# Designing a minibinder for a bacterial EndoU nuclease domain

The target is a bacterial EndoU nuclease domain-containing protein from Micromonosporaceae.

Target sequence: MRPGRPKGSGYHYRPGGEDFPDRRILPGSKVTYPNGVYKAEPEFFDPTLNPPAGAWKPKAGNGGVSTFFPDDWTPAQVDNAVSGAFKNSTQVSGNKWIGTYHGVTIEGFYNQSGGFTHGWPVP

Starting binder: MKVTYSVFAMKDENGNIIYKMRRGTGLYRELTEDELKALGVKPVTIEVDELDPDQYAVLVKQFTVDE

Folding the sequences together gives this model.
Amino acid sequence: MRPGRPKGSGYHYRPGGEDFPDRRILPGSKVTYPNGVYKAEPEFFDPTLNPPAGAWKPKAGNGGVSTFFPDDWTPAQVDNAVSGAFKNSTQVSGNKWIGTYHGVTIEGFYNQSGGFTHGWPVP
Amino acid sequence: MKVTYSVFAMKDENGNIIYKMRRGTGLYRELTEDELKALGVKPVTIEVDELDPDQYAVLVKQFTVDE
């Protein structure tokens, strides 16, 4: 999740290494790279499965894998990284951009006005 | 002990349908074609909107085994 981003931005940041009530990573799925970026396998809570209990389901896309900004970054650092990477970004496909911020590669989507909606790290 | 297995359909990074299974609360692993046939899992179609990455994988089979 990108701080300040609208619904549907995915799960890409766990401040302090803590999950949220409705999204988590599977224990043992975390693979950390030297710059602190990591891959993990998120699950999202589906309250409609097995009602009224609900159930956790894996992510539908990208083989069930997400990338995460380092847990020890603050929300402000994540925001600065995404916006900073966008400022020096190039288009990689029709709706995607790629940029860098202090040695961290970041991808994201454009919004309808040529800005960005959100971004995620690329290990 | 009774252990529940869950099989989910999802898309890989290239847009191909893949199937992953978890034992109990463990990690997921991708199933082979032979394993899918042995479990009787029929092919499914799913759509993943790249602009909405919070979509759930589709539960396609669940069963419990005494281990």
């Amino acid at each position: 999740m990108r701080p300040g981003r609208p619904k549907g931005s995915g799960y890409h940041y766990r401040p302090g290494g803590e999950d949220f009530p409705d999204r988590r990573i599977l224990p043992g799925s975390k693979v950390t790279y030297p710059n602190g970026v990591y891959k993990a396998e998120p699950e999202f809570f589906d309250p409609t499965l097995n009602p009224p209990a609900g159930a956790w389901k894996p992510k539908a896309g990208n083989g069930g894998v997400s990338t995460f900004f380092p847990d020890d970054w603050t929300p402000a650092q994540v925001d600065n990284a995404v916006s900073g990477a966008f400022k020096n970004s190039t288009q990689v496909s029709g709706n995607k951009w790629i940029g860098t911020y202090h040695g961290v590669t970041i991808e994201g989507f454009y919004n309808q006005s040529g800005g960005f909606t959100h971004g995620w790290p690329v290990p | 002990m009774k252990v529940t297995y869950s099989v989910f359909a999802m898309k890989d990074e290239n847009g191909n349908i893949i199937y992953k299974m978890r034992r109990g609360t463990g990690l997921y692993r991708e199933l082979t074609e032979d394993e899918l046939k042995a479990l009787g899992v029929k092919p499914v179609t799913i759509e993943v909107d790249e602009l909405d990455p919070d979509q759930y994988a589709v539960l396609v089979k669940q069963f419990t085994v005494d281990e």

Every structure and effect described here is a computer prediction, not a measurement.

## Design 1

Q: Binder strand residue K11 makes backbone hydrogen bonds with target A60, N62 and G63. By your estimate, does K11->A strengthen, weaken or preserve binding?

A: Preserves it, by this prediction. Alanine keeps those bonds, so the side chain seems dispensable. The starting binder remains the reference, the best design so far.

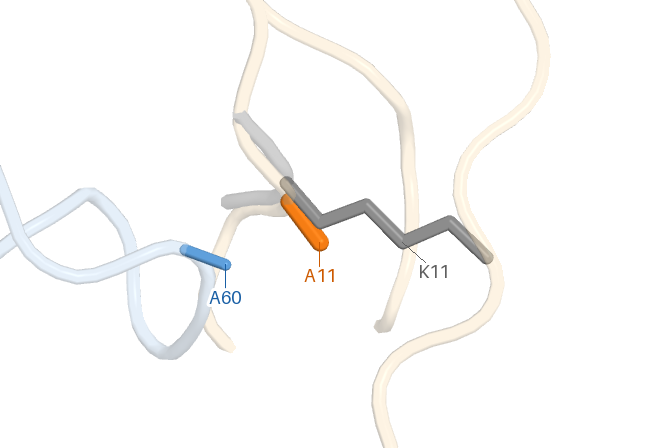
K11->A beside target A60, with the old side chain gray, the new one orange and target residues blue. Only one of the repeated predictions is pictured each time, with dashes for its possible hydrogen bonds; the text goes by what most predictions agree on, which may be fewer bonds.

## Design 2

Q: Binder strand residue S6 has no steady target contact. Which direction does affinity move with S6->K?

A: Upward, in the model, making this the reference. Lysine only grazes target A55, so the contacts leave the gain unexplained.

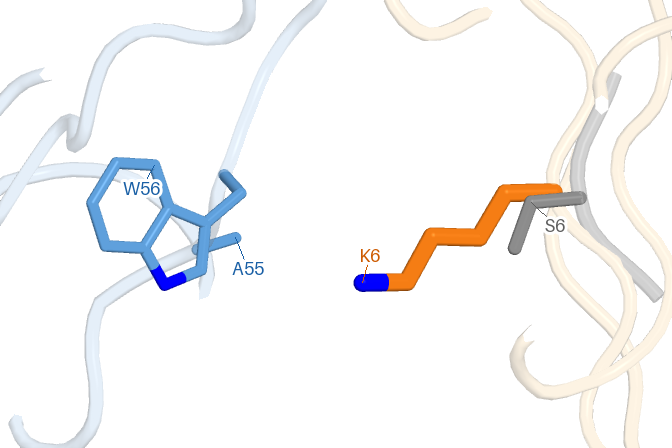
S6->K with target A55 and W56.

## Design 3

Q: Binder strand residue R22 sits near the like-charged target R24, and loop residue L27 rests against target L26, G28 and S29. What verdict would you give R22->E/L27->I?

A: Very unfavourable; predicted binding drops sharply. No reliable bound arrangement emerges, and neither swap can be blamed individually.

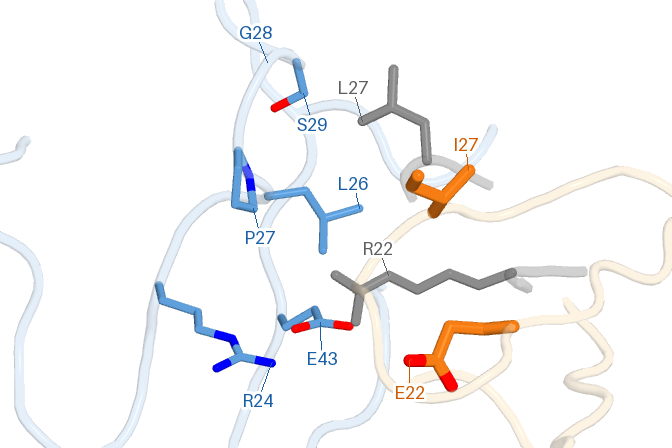
R22->E/L27->I with target R24, L26, G28, S29 and E43.

## Design 4

Q: Binder loop residue P53 brushes target G8, S9 and G10. How does P53->D change affinity?

A: Probably raises it, and this becomes the reference. Aspartate lies against target S9 and G10, hydrogen-bonds to H12 and forms a salt bridge with K59. It also bonds backbone to backbone with target G8, plausibly helped by the amide hydrogen that proline lacks.

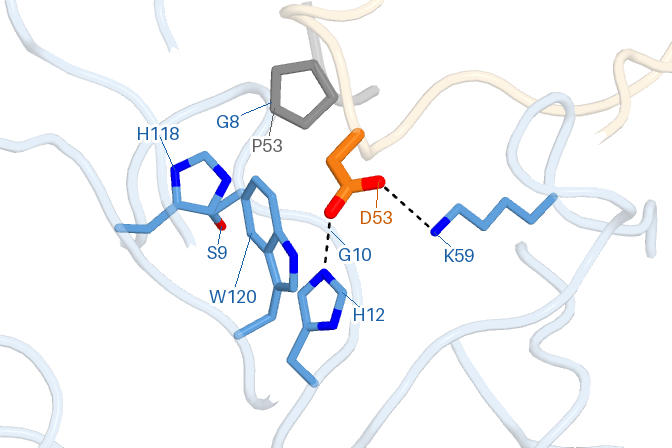
P53->D with target G8, S9, G10, H12 and K59.

## Design 5

Q: Binder D53 now engages target G8, S9, G10, H12 and K59. Does D53->Y compromise recognition?

A: Yes, predicted recognition suffers, so D53 stays. Tyrosine leans on target F109 and W120 instead, which apparently cannot replace the lost contacts, including the G8 backbone bond.

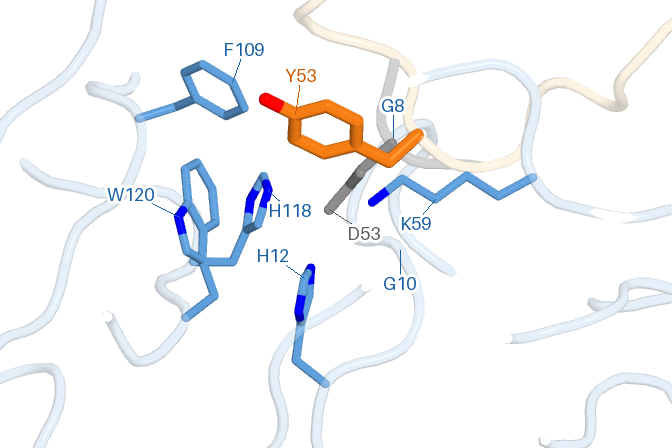
D53->Y with target G8, H12, K59, F109 and W120.

## Design 6

Q: Binder loop residue A57 nestles against target P58, sharing a backbone hydrogen bond. Would you estimate that A57->Q strengthens, weakens or preserves binding?

A: Weakens it greatly, by this estimate. Glutamine touches target K57 and still bonds to P58, but binder D53 loses its G8 bond. The larger side chain probably displaces the loop.

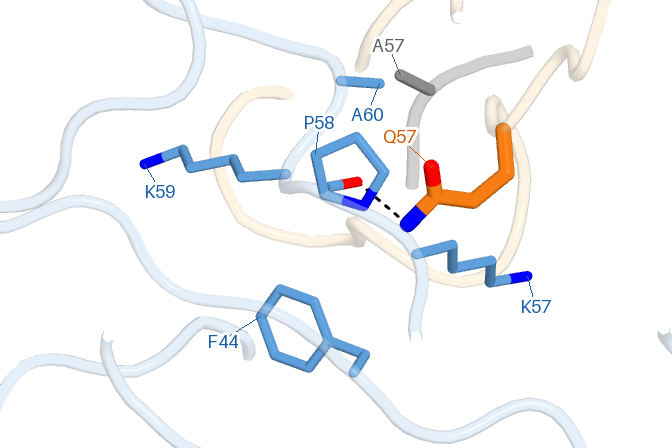
A57->Q with target K57, P58 and A60.

## Design 7

Q: Binder loop residues V48 and Q55 both touch target A60, with Q55 also bonding to its backbone. Which way does affinity move with V48->W/Q55->L?

A: Steeply downward, as modelled. Leucine keeps the A60 contacts, tryptophan finds no steady partner, and binder D53 and D54 release target G8. Tryptophan's bulk is a suspect, but neither swap is tested alone.

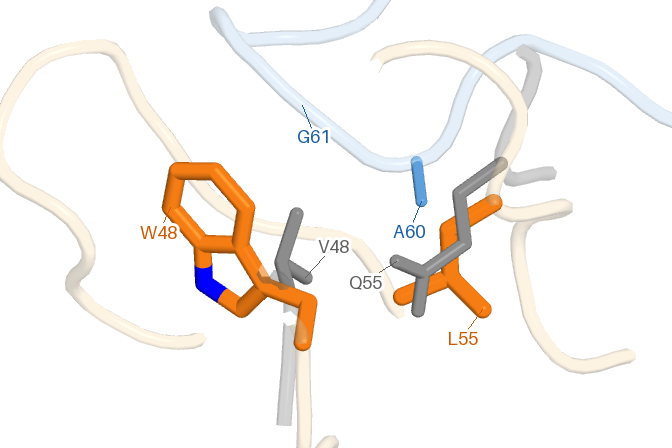
V48->W/Q55->L with target A60 and G61.

## Design 8

Q: In the binder loop, L51 touches target N95 and F109, while Y56 lies against target F44, D46 and K57 and hydrogen-bonds to D46. What is your verdict on L51->E/Y56->E?

A: Favourable; predicted binding goes up, and both swaps enter the reference. E51 keeps leucine's contacts and adds a hydrogen bond to N95. E56 still touches F44 and forms a salt bridge with K57, despite the negative D46 nearby. Either new polar contact may contribute.

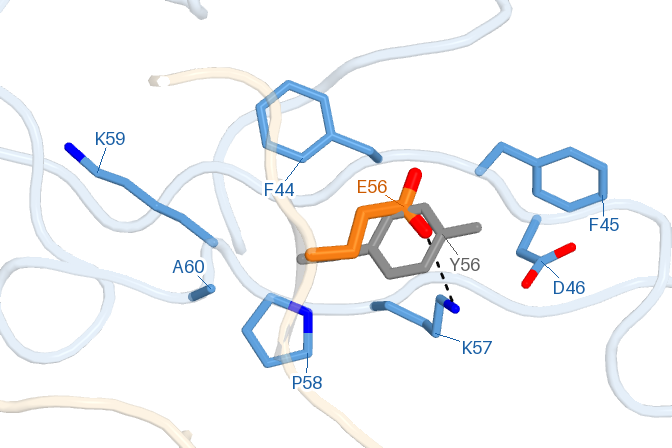
Y56->E, one of the paired swaps, with target F44, D46 and K57.

## Design 9

Q: Binder E51 bonds to target N95, and E56 pairs with target K57. How does E51->F/E56->P change affinity?

A: Probably lowers it a great deal. Phenylalanine touches N95 and F109 without the hydrogen bond, while proline keeps only nonpolar contact with K57. Lost bonds or a constrained loop could be responsible, but this pair cannot separate the causes.

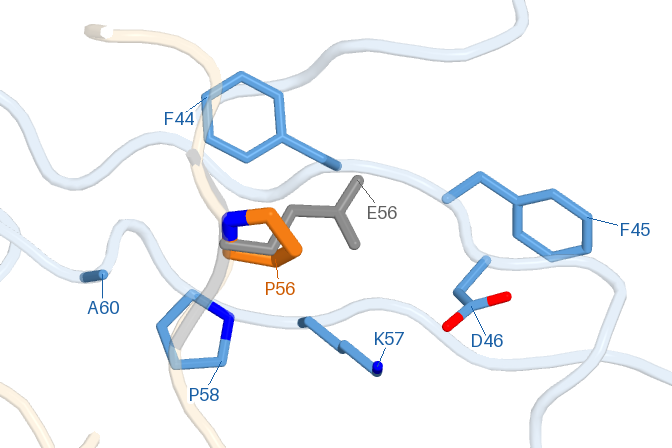
E56->P, one of the paired swaps, with target F44, D46 and K57.

## Design 10

Q: Binder loop residue D52 skims target G8, and E56 contacts target F44 and K57. Does D52->N/E56->R compromise recognition?

A: No, predicted recognition is essentially unaffected, and the reference stands. N52 remains peripheral. Arginine lies along target F44, D46 and K57 and bonds to the F45 backbone, suggesting that position 56 can work with either charge.

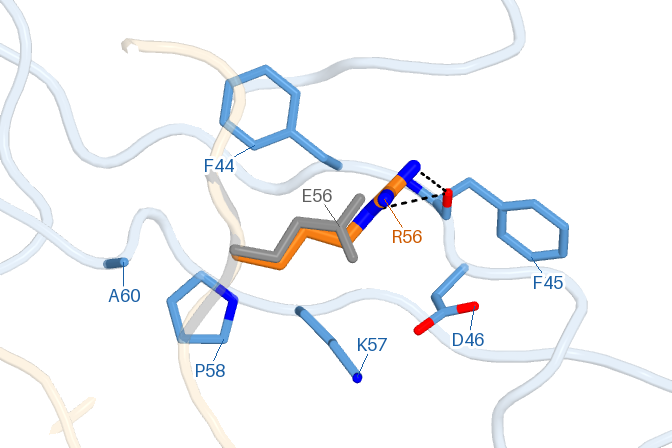
E56->R, one of the paired swaps, with target F44, F45, D46 and K57.

## Design 11

Q: Binder strand residue Q62 hydrogen-bonds to target N50. What is your best estimate for Q62->N: stronger, weaker or preserved binding?

A: Preserved, by this estimate, so Q62 stays. The shorter asparagine loses steady contact, implying that the bond adds little.

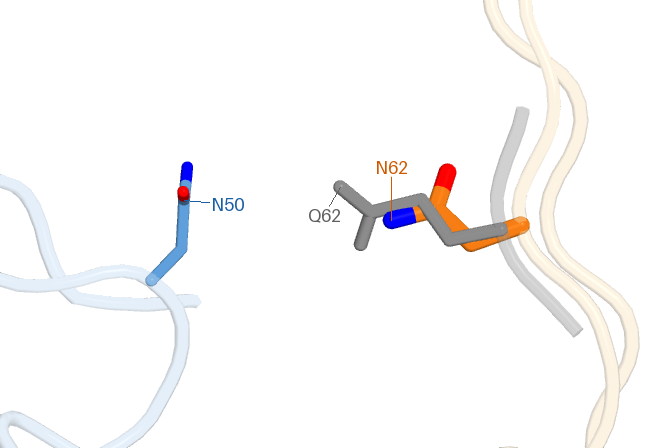
Q62->N with target N50.

## Design 12

Q: Binder strand residue F8 presses against target K57 and P58. Which direction does affinity take with F8->L?

A: Far downward, in the prediction. Leucine touches only P58, while binder M10 loses P58 and binder Y28 loses its bond to target E43. The ring probably supports this whole patch.

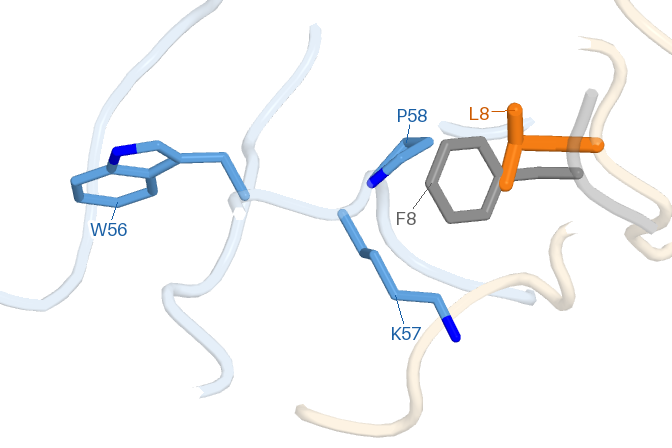
F8->L with target W56, K57 and P58.

## Design 13

Q: Binder Q62 still bonds to target N50. What verdict would you give Q62->E?

A: Neutral; predicted binding is flat, and the swap is not kept. Glutamate scarcely meets N50, again suggesting that the bond is optional.

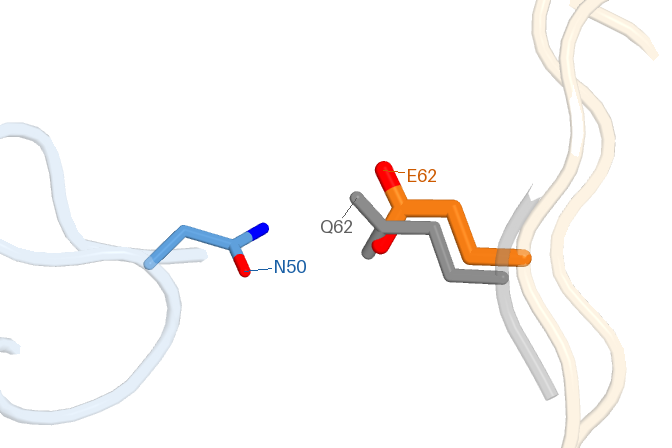
Q62->E with target N50.

## Design 14

Q: Binder E51 rests on target N95 and F109, hydrogen-bonding to N95. How does E51->F alone change affinity?

A: Probably lowers it drastically. The model finds no convincing placement for the binder, so this swap could suffice to explain design 9. Leucine works here without a hydrogen bond, which points to the ring's size or shape as the problem.

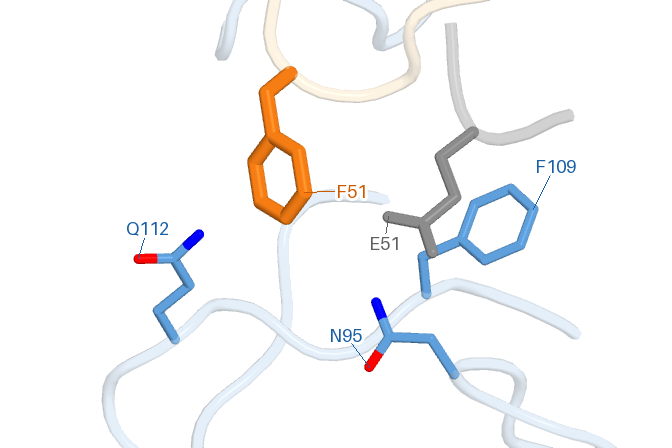
E51->F laid onto the reference pose, with target N95, F109 and Q112.

## Design 15

Q: Binder loop residues E13 and D52 make glancing contacts, E13 with target N62 and G63, and D52 with target G8. Does E13->T/D52->N compromise recognition?

A: No, computed recognition is about the same, and neither swap is kept. Threonine settles against N62, and asparagine still skims G8. Both positions appear marginal to the interface.

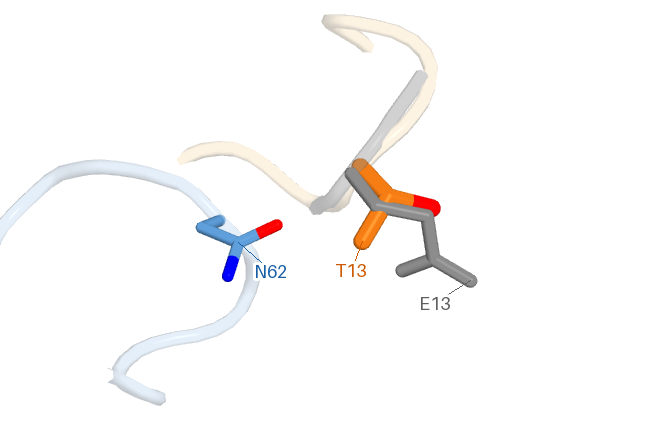
E13->T, one of the paired swaps, with target N62.

## Design 16

Q: Binder F8 covers target K57 and P58. Do you expect F8->M to strengthen, weaken or preserve binding?

A: It weakens binding, by this estimate, though less than leucine does. Methionine reaches both residues, yet binder Y28 again loses its bond to target E43. A flexible chain seems only a partial substitute for the ring.

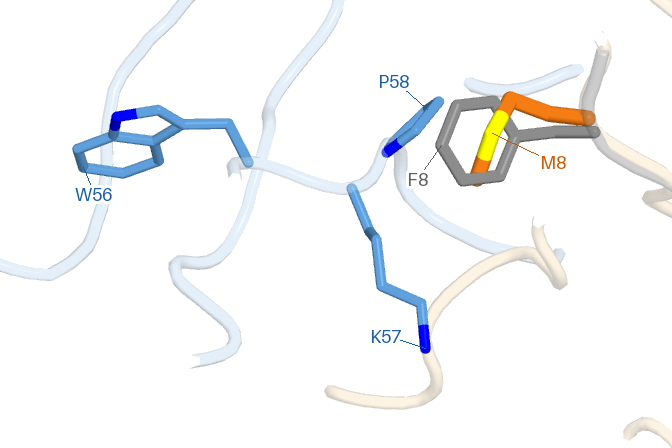
F8->M with target W56, K57 and P58.

## Design 17

Q: Binder D53 bonds to target G8 and H12 and pairs with target K59. Which direction does affinity move with D53->K?

A: Nowhere much; the prediction stays put, as does the reference. Lysine sits near the like-charged K59, but keeps the G8 backbone bond and touches target S9, F109 and W120. That bond, shared by aspartate and lysine but missing with proline and tyrosine, may matter more than charge.

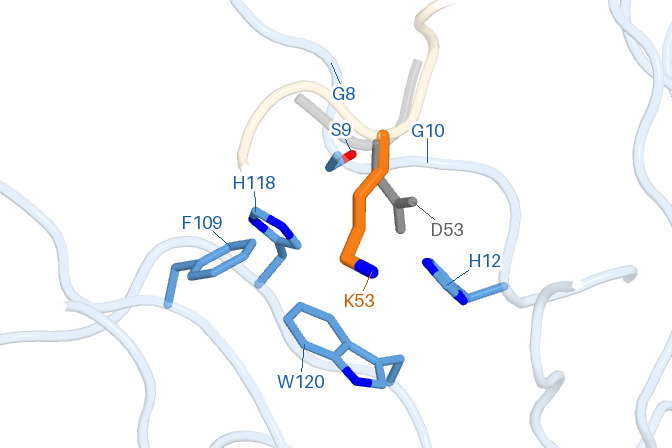
D53->K with target G8, S9, H12, F109 and W120.

## Design 18

Q: Binder A57 sits against target P58, bonded to its backbone. What is your verdict on A57->I?

A: Very unfavourable; predicted binding falls heavily. Isoleucine touches target K57, P58 and A60 but loses the backbone bond, and binder M10 parts from target A60 and G63. As with glutamine, crowding is the likely cause.

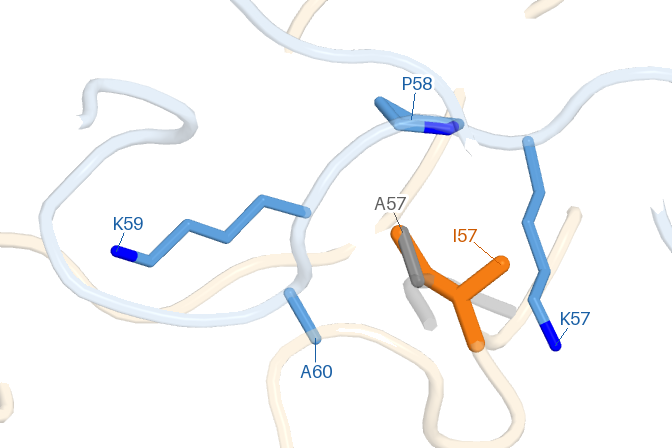
A57->I with target K57, P58 and A60.

## What this target wants

The best binder is design 8, which carries S6->K/L51->E/P53->D/Y56->E. It is predicted to bind far better than the start, with a confidently modelled interface.

Final binder: MKVTYKVFAMKDENGNIIYKMRRGTGLYRELTEDELKALGVKPVTIEVDEEDDDQEAVLVKQFTVDE

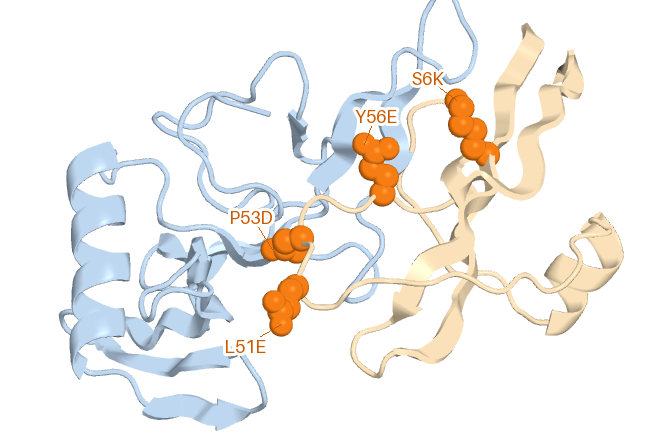
The final complex, with the target pale blue, the binder pale orange and the changed side chains as orange spheres.

The predictions favor a close fit along target K57 to G63. That means an aromatic ring at binder position 8, a small alanine at 57, and intact backbone bonds from 11, 55 and 57. Binder M10 and Y28 also flank target P58, though neither is varied.

At binder position 53, they favor aspartate or lysine, both of which bond to the backbone of target G8. Glutamates at 51 and 56 help as a pair, facing target N95 and K57 respectively, and arginine also appears acceptable at 56. Lysine at 6 helps for unclear reasons, while the side chains at 11, 13, 52 and 62 tolerate the swaps tried.

The predictions argue against larger side chains at binder position 57, phenylalanine at 51, tyrosine at 53, and leucine or methionine at 8. R22->E/L27->I and V48->W/Q55->L are also best avoided, although the harmful member of each pair is unknown.